Variants of a minibinder against a CarD family transcriptional regulator

The target is a CarD family transcriptional regulator from Eubacteriales: MYQVGDNIVFGSKGICRVEHVGVLEIADMPRNKMYYTLNPYFIKGSKFYTPVDNDKVIMRPVIPKDEAMKLIDDIKNIDSLWVADEKRRESEYKEAMKRCDCRELVKIIKTIYFRKQSRLKDGKKLTTIDTKYFKLAEENFYGELAISLNMDVKAVKEFVRTRVKKLVIE

The starting binder is: EDEEEEERFVGMTREQLLKVMLLWDMLDPNEEAQSLLQRLQDESISEEEFREVAREFAEVIRRAQ

Here is the predicted structure of the unmutated complex.
Amino acid sequence: MYQVGDNIVFGSKGICRVEHVGVLEIADMPRNKMYYTLNPYFIKGSKFYTPVDNDKVIMRPVIPKDEAMKLIDDIKNIDSLWVADEKRRESEYKEAMKRCDCRELVKIIKTIYFRKQSRLKDGKKLTTIDTKYFKLAEENFYGELAISLNMDVKAVKEFVRTRVKKLVIE
Amino acid sequence: EDEEEEERFVGMTREQLLKVMLLWDMLDPNEEAQSLLQRLQDESISEEEFREVAREFAEVIRRAQ
């Protein structure tokens, strides 16, 4: 059970801070039902309310610094997300994001990057769906790393770029 | 530093080099390098031309750092 002040990842919504744990004082809410009130770091003005026993949305702690460093070092080895049916592409992105897994976010980012490269060869721009999910996946990926590494998002992007480039060269 | 990159490039296959250069661009897009990157992805160019374009790409990326 998470405590007030904990940093968690809440499904596809990204990193949140636990603001309150307890019964919500809202009409018709069960008095014996416990809720988290979640304040997202990178989505201003929004709060999320979820039962503490919610089993429909994955919740997990923000990954620790050591895991974040290992993930960065492994970016070069993570494969693209394979999509068999173009009609299902958006739902595949949605499901991957719901898994609440940084590696799935990297798969989405790589998949959309390579689709961009392929489409540029034909003189085409990214689709609206790809643009949307690339932005969401990057925001969630770098947002979590920013918390894990205790850096702002701009600094973590530069850190990742530099570290991955060094590893691939030698 | 440049000598180390050249030695690494000699030991890498064309496929390995392309994967590295696409990864660099994915993480740090560079508009000046995009035409070179498109040429690197052209399967019809010779091994010699690929290597020349790859060195030029690495130089552009290095100067942008």
């Amino acid at each position: 059970m998470y405590q007030v002040g904990d940093n968690i990842v809440f499904g596809s919504k990204g990193i949140c801070r636990v603001e309150h744990v307890g019964v919500l004082e809202i009409a018709d809410m069960p008095r014996n039902k416990m809720y988290y009130t979640l304040n997202p770091y990178f989505i201003k003005g929004s709060k999320f309310y979820t039962p503490v026993d919610n089993d429909k949305v994955i919740m997990r702690p923000v990954i620790p610094k050591d895991e974040a460093m290992k993930l960065i070092d492994d970016i070069k080895n993570i494969d693209s997300l394979w999509v068999a049916d173009e009609k299902r592409r958006e739902s595949e992105y949605k499901e991957a994001m719901k898994r609440c897994d940084c590696r799935e976010l990297v798969k989405i980012i790589k998949t959309i990057y390579f689709r961009k490269q392929s489409r540029l060869k034909d003189g085409k721009k990214l689709t609206t769906i790809d643009t949307k999910y690339f932005k969401l996946a990057e925001e969630n990926f770098y947002g979590e790393l920013a918390i894990s590494l205790n850096m702002d998002v701009k600094a973590v992007k530069e850190f990742v770029r530099t570290r991955v480039k060094k590893l691939v060269i030698e | 530093e440049d000598e180390e990159e050249e030695e690494r490039f000699v030991g890498m296959t064309r496929e390995q080099l392309l994967k590295v250069m696409l990864l660099w661009d994915m993480l740090d897009p560079n508009e000046e390098a995009q035409s070179l990157l498109q040429r690197l992805q052209d399967e019809s160019i010779s091994e010699e031309e690929f290597r020349e374009v790859a060195r030029e790409f690495a130089e552009v990326i290095r100067r942008a750092q």

All structures and effects on binding are computed estimates, presumably reasonable but not measured.

The first variant, p.Glu5Arg+p.Gln38Phe, has a neutral predicted effect, so the starting binder remains the working design. In binder helix 3, position 38 trades a hydrogen bond to target Gln117 for nonpolar contact with target Leu120 and Lys121, perhaps an even exchange. In helix 1, Glu5 only grazes target Ile169, and Arg5 finds no lasting partner.

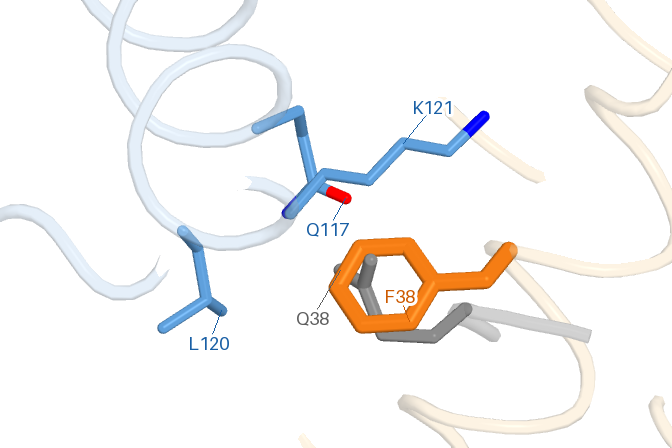
The p.Gln38Phe substitution, old side chain gray and new orange, with target Gln117, Leu120 and Lys121 in blue. These views use one predicted model apiece and draw its polar contacts as dashes; a bond that most other predictions lack is treated as absent in the text.

For p.Leu22Glu+p.Asp25Ser, the predicted effect is negative. In binder helix 2, Leu22 lies against target Tyr113, Phe114 and Gln117, while Asp25 hydrogen-bonds to that tyrosine. The variant cannot be placed reliably on the target. A carboxylate probably suits the aromatic patch poorly, although the shorter serine may also contribute.

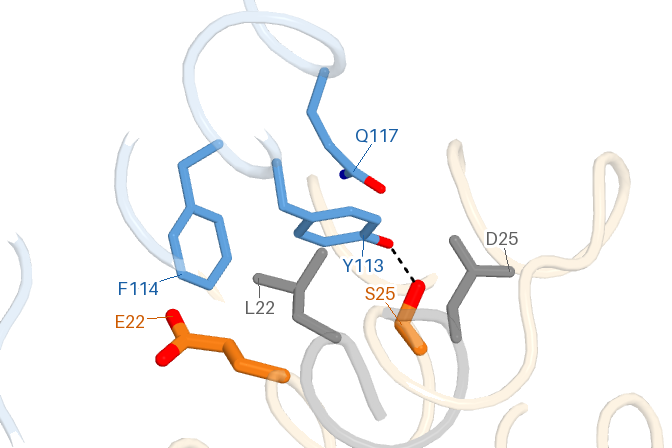
The p.Leu22Glu+p.Asp25Ser pair beside target Tyr113, Phe114 and Gln117.

A strongly negative effect is predicted for p.Asp25Val+p.Leu27Gln, and its binding arrangement is uncertain. Valine cannot reproduce the side-chain hydrogen bond from binder Asp25 to target Tyr113. Glutamine puts a polar amide where binder Leu27, at the end of helix 2, meets target Val164. Either change could be responsible.

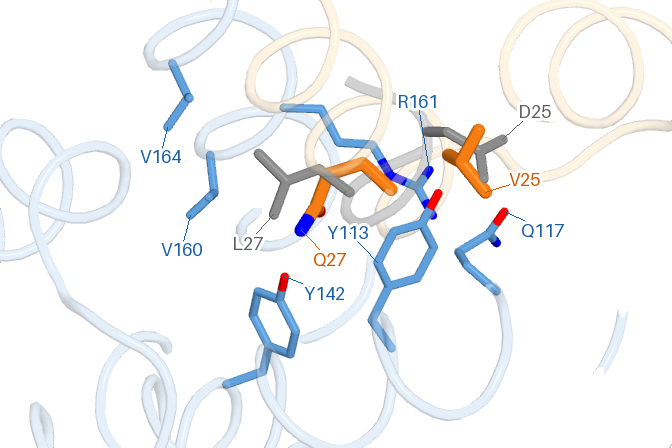
The p.Asp25Val+p.Leu27Gln variant, overlaid on the working design's pose, near target Tyr113, Arg161 and Val164.

With p.Val20Asp+p.Met26Val, the prediction is strongly negative. Both substitutions alter hydrophobic contacts of helix 2: Val20 with target Val168, and Met26 with target Ile109, Lys110 and Tyr113. No dependable complex emerges, plausibly because aspartate resists burial and the short, branched valine lacks methionine's reach.

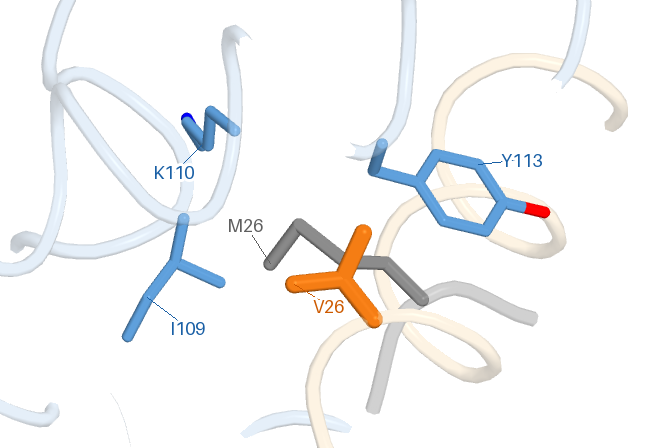
The p.Met26Val substitution with target Ile109, Lys110 and Tyr113.

The predicted effect of p.Asp25Glu+p.Gln41Arg is negative. Binder Asp25 and Gln41 hydrogen-bond to target Tyr113 and Gln117, respectively. Both replacements are longer and may fit these partners less well, but the variant's placement is too doubtful to tell.

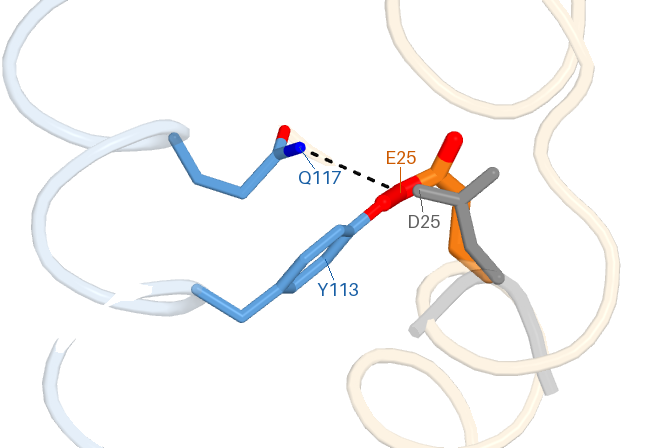
The p.Asp25Glu substitution near target Tyr113 and Gln117.

Variant p.Met26Val+p.Gln65Asn has a large negative predicted effect and no well-defined position on the target. The binder's terminal Gln65 only brushes target Lys165, whereas Met26 rests against target Ile109, Lys110 and Tyr113. Both variants containing Val26 fare badly, which implicates that substitution without isolating it.

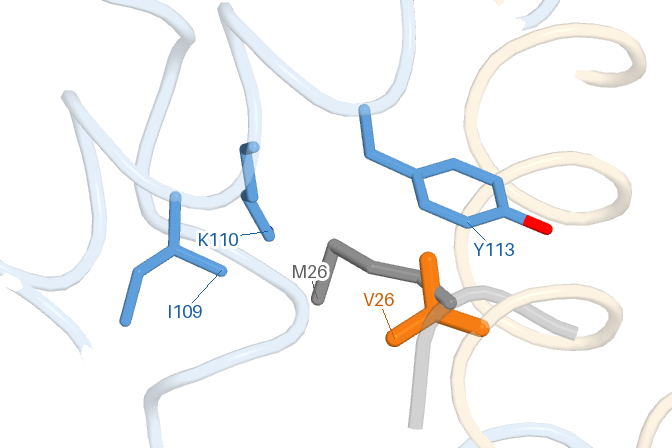
Target Ile109, Lys110 and Tyr113 around p.Met26Val.

For p.Gln38Phe+p.Gln41Met, the predicted effect is positive, and this becomes the working design. Two helix 3 glutamines give up hydrogen bonds to target Gln117. Instead, Phe38 covers target Leu120 and Lys121, Met41 lies across target Phe114, Gln117 and Ser118, and binder Leu37 also meets Gln117. Burying this surface may be worth more than hydrogen bonds that compete with water. The neutral result of the earlier Phe38 pairing hints that Met41 matters.

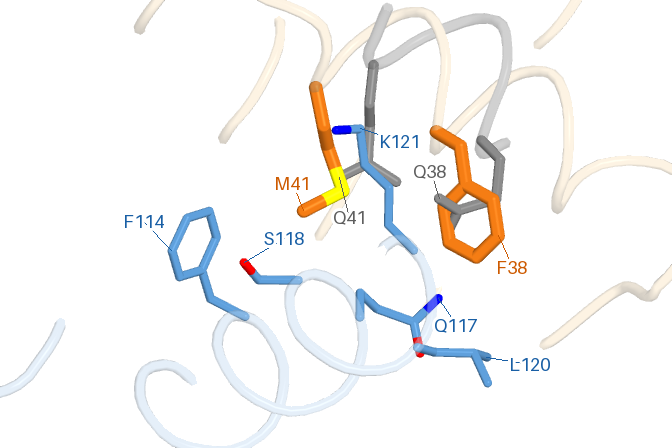
The p.Gln38Phe+p.Gln41Met pair with target Phe114, Gln117, Ser118, Leu120 and Lys121.

Against this new working design, p.Arg8Met+p.Leu27Trp has a strongly negative predicted effect, with no trustworthy arrangement of the complex. Methionine cannot replace the hydrogen bond from binder Arg8 to the backbone of target Ile169. Tryptophan may be too bulky for the place binder Leu27 occupies against target Arg161 and Val164.

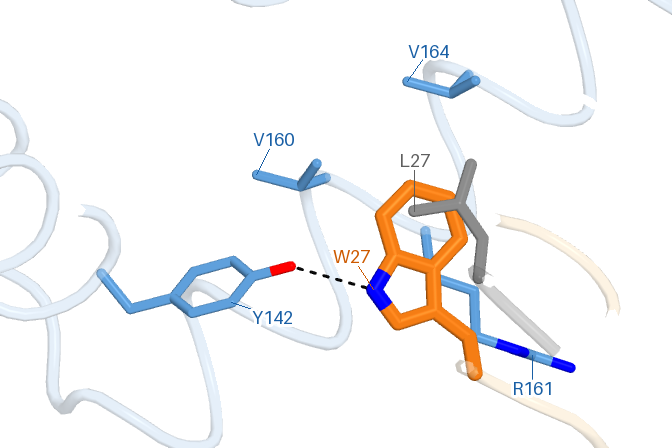
The p.Leu27Trp substitution among target Tyr142, Val160, Arg161 and Val164.

The prediction for p.Leu23Phe+p.Asp28Glu is strongly negative. Binder Leu23 contacts target Ile75, Lys76 and Val164; phenylalanine leaves Lys76 and reaches target Lys110 and Val160, while binder Leu27 loses Val164. In the loop after helix 2, Glu28 keeps a salt bridge to target Arg161 but loses the one to Lys165. The larger ring may disturb how the helix sits, despite its new contacts.

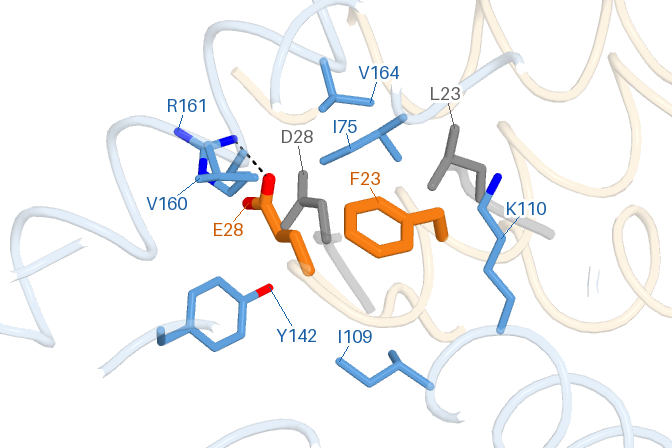
The p.Leu23Phe+p.Asp28Glu pair with target Ile75, Lys110, Val160, Arg161 and Val164.

A large positive effect is predicted for p.Glu5Arg+p.Phe50Thr, and both substitutions join the working design. Where Glu5 only skimmed target Ile169, Arg5 rests against it and hydrogen-bonds to its backbone. Binder Asp25 gains a hydrogen bond to target Gln117, and binder Leu23 replaces Val20 against target Val168. Position 50, in helix 4, has no persistent target contact before or after. Since Arg5 made no such bond in the first variant, its value may depend on its surroundings; the contacts leave Thr50's role unexplained.

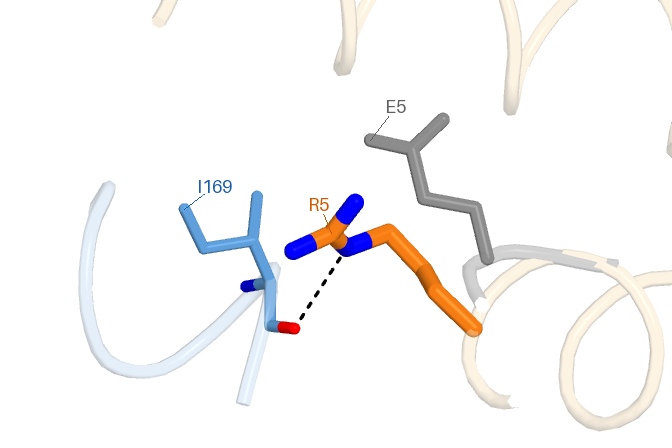
The p.Glu5Arg substitution beside target Ile169.

Variant p.Asp25Tyr+p.Asp28Glu is predicted to be neutral and is not kept. Binder Tyr25 retains a backbone hydrogen bond to target Tyr113 but loses aspartate's side-chain bonds to Tyr113 and Gln117, so these appear dispensable here. Binder Glu28 preserves the salt bridges to target Arg161 and Lys165.

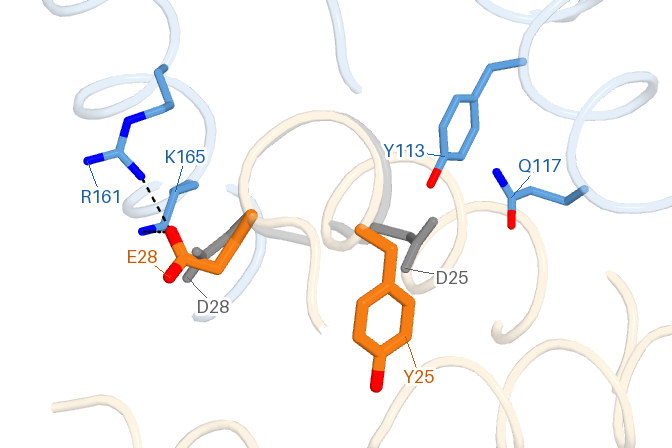
The p.Asp25Tyr+p.Asp28Glu pair near target Tyr113, Gln117, Arg161 and Lys165.

With p.Leu23Ala+p.Leu27Pro, the predicted effect is strongly negative and the binder's placement unresolved. Alanine probably cannot span target Lys76, Val164 and Val168 as Leu23 does. Proline removes a leucine that meets target Arg161, Val164 and Lys165, and may distort the binder backbone that hydrogen-bonds to Arg161.

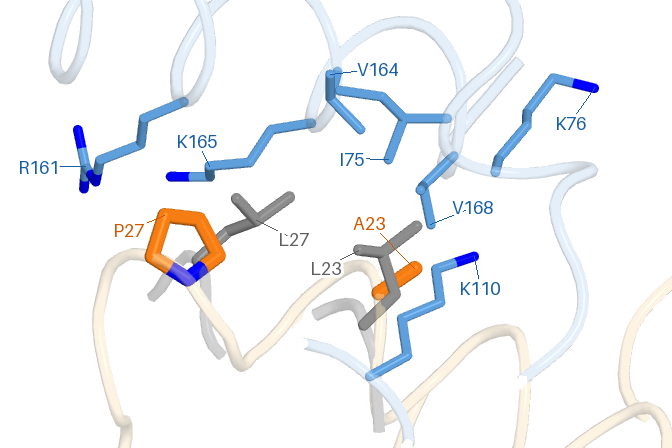
The p.Leu23Ala+p.Leu27Pro variant, overlaid on the working design's pose, with target Lys76, Arg161, Val164 and Val168.

Little change is predicted for p.Gln34Arg+p.Ile61Val, and the working design stands. In helix 3, Gln34 hardly reaches target Gln117 and Leu120, whereas arginine hydrogen-bonds to target Tyr113. In helix 4, valine maintains isoleucine's contact with target Ile169. The added bond may merely repay the cost of immobilizing a flexible side chain.

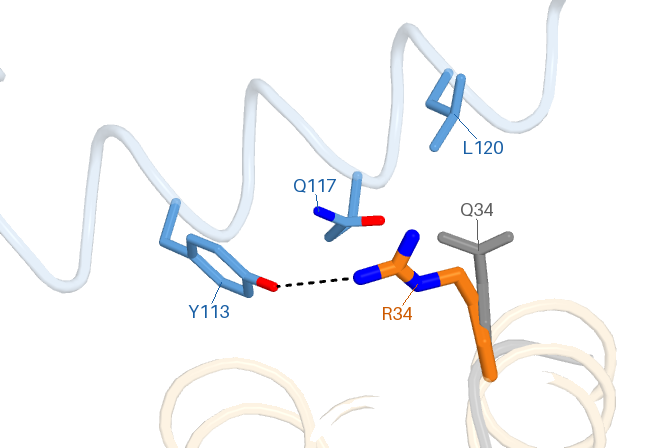
The p.Gln34Arg substitution with target Tyr113, Gln117 and Leu120.

The pair p.Trp24Asn+p.Phe38Thr has a negative predicted effect. Binder Trp24 covers target Lys165 and Ile169, and Phe38 covers target Gln117, Leu120 and Lys121. Their small polar replacements only graze the lysines, and binder Asp25 and Leu27 each lose a hydrogen bond. The rings probably help by burying nonpolar surface, including the lysines' hydrocarbon stems.

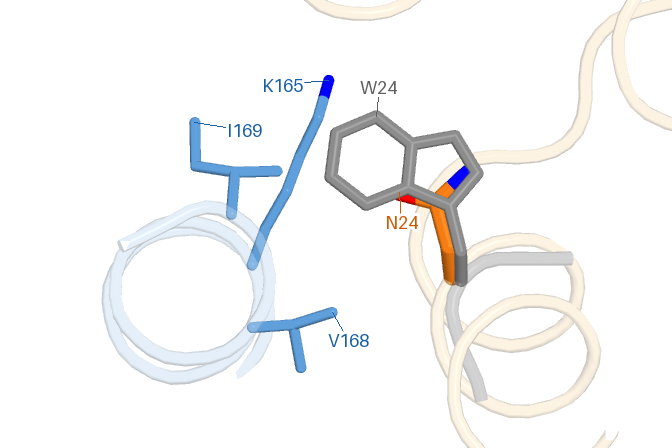
The p.Trp24Asn substitution beside target Lys165, Val168 and Ile169.

For p.Arg5Lys+p.Ile61Leu, the prediction is essentially unchanged, and neither substitution is retained. Binder Lys5 loses arginine's hydrogen bond to the backbone of target Ile169, while Leu61 touches target Val168 as well as Ile169. Binder Arg8 gains a bond to the Val168 backbone, so gains may offset losses.

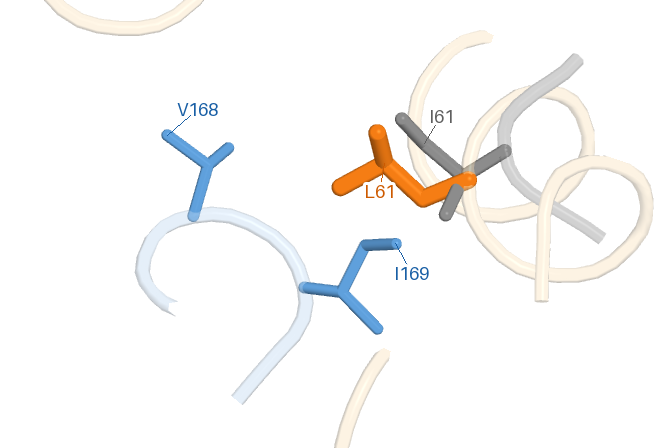
Target Val168 and Ile169 next to p.Ile61Leu.

A negative effect is predicted for p.Asp28Glu+p.Met41Gln. Binder Glu28 keeps both salt bridges, but Gln41 makes only glancing contact with target Phe114, Gln117, Ser118 and Lys121, which methionine covers. Because Glu28 was tolerated alongside Tyr25, the loss of methionine is the likelier cause.

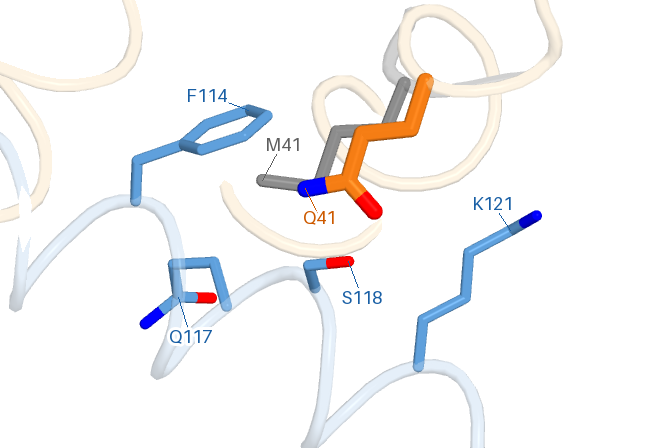
The p.Met41Gln substitution with target Phe114, Gln117, Ser118 and Lys121.

The predicted effect of p.Val20Asp+p.Leu27Gln is strongly negative, and no reliable complex is obtained. Binder Val20 now sits at the edge of contact with target Val168, while Leu27 lies against target Arg161, Val164 and Lys165. Adding charge and polarity along this face of helix 2 probably makes it costlier to bury, though the two effects cannot be separated.

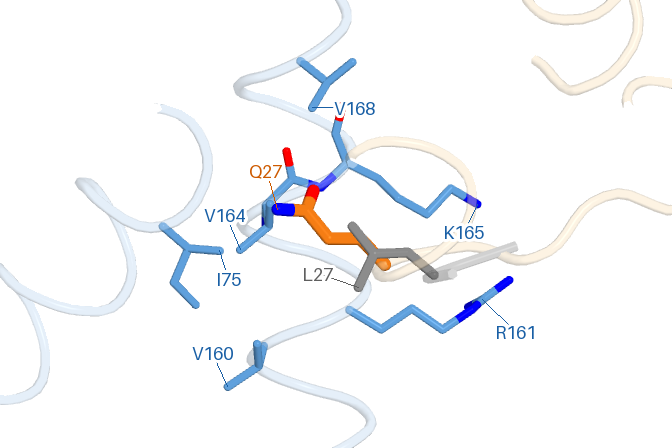
The p.Leu27Gln substitution, overlaid on the working design's pose, near target Arg161, Val164 and Lys165.

Variant p.Leu22Phe+p.Asp28Leu carries a large negative predicted effect. Binder Phe22 keeps contact with target Tyr113 and Phe114 and adds Gln117, but Leu28 cannot form salt bridges to target Arg161 and Lys165. Binder Leu23, Trp24 and Met26 also lose hydrophobic contacts. Lost charge pairing, a helix shifted by the ring, or both could account for this.

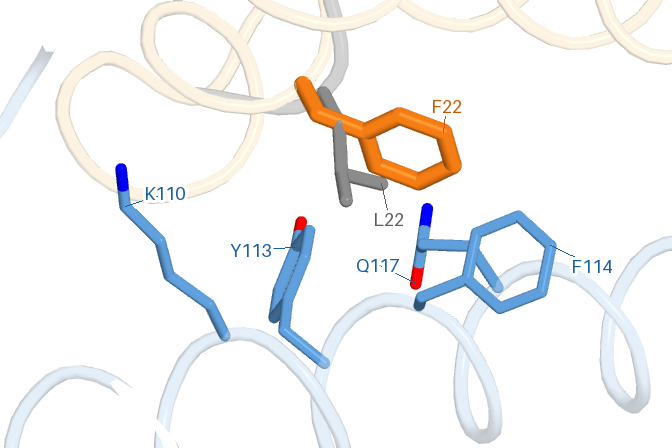
The p.Leu22Phe substitution among target Lys110, Tyr113, Phe114 and Gln117.

The best design overall is p.Glu5Arg+p.Gln38Phe+p.Gln41Met+p.Phe50Thr, with a confidently modelled interface and a large positive predicted effect relative to the start. Its sequence is: EDEEREERFVGMTREQLLKVMLLWDMLDPNEEAQSLLFRLMDESISEEETREVAREFAEVIRRAQ

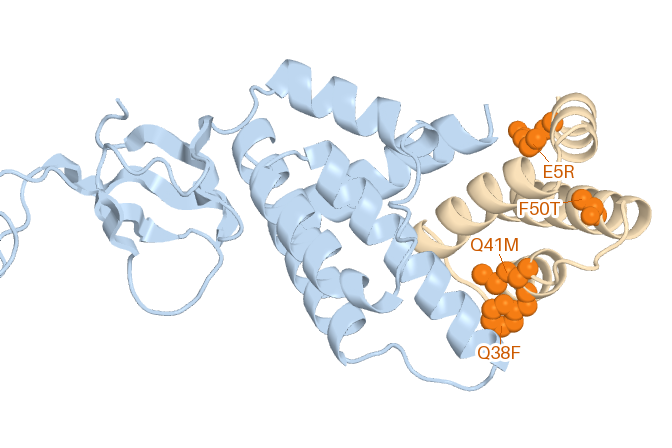
The whole complex, target pale blue and binder pale orange, with side chains that differ from the start as orange spheres.

The predictions favor a closely fitted hydrophobic face on binder helix 2: Leu22 and Met26 around target Tyr113, Leu23 and Leu27 around target Val164, and Trp24 over target Lys165 and Ile169. They also favor an acidic residue at binder position 28, facing target Arg161 and Lys165, and nonpolar Phe38 and Met41 along the target helix from Phe114 to Lys121. Binder Arg5 and Arg8 hydrogen-bond to the backbone of the target's C terminus, although the gain with Arg5 appears only alongside Thr50. Binder positions 25, 34 and 61 allow some latitude.

Because substitutions come in pairs, the cautions are inferences. The predictions disfavor charged or polar replacements on the hydrophobic faces, shortened side chains at binder positions 23 and 26, aromatic rings in place of leucines 22, 23 and 27, proline at 27, and loss of the negative charge at 28.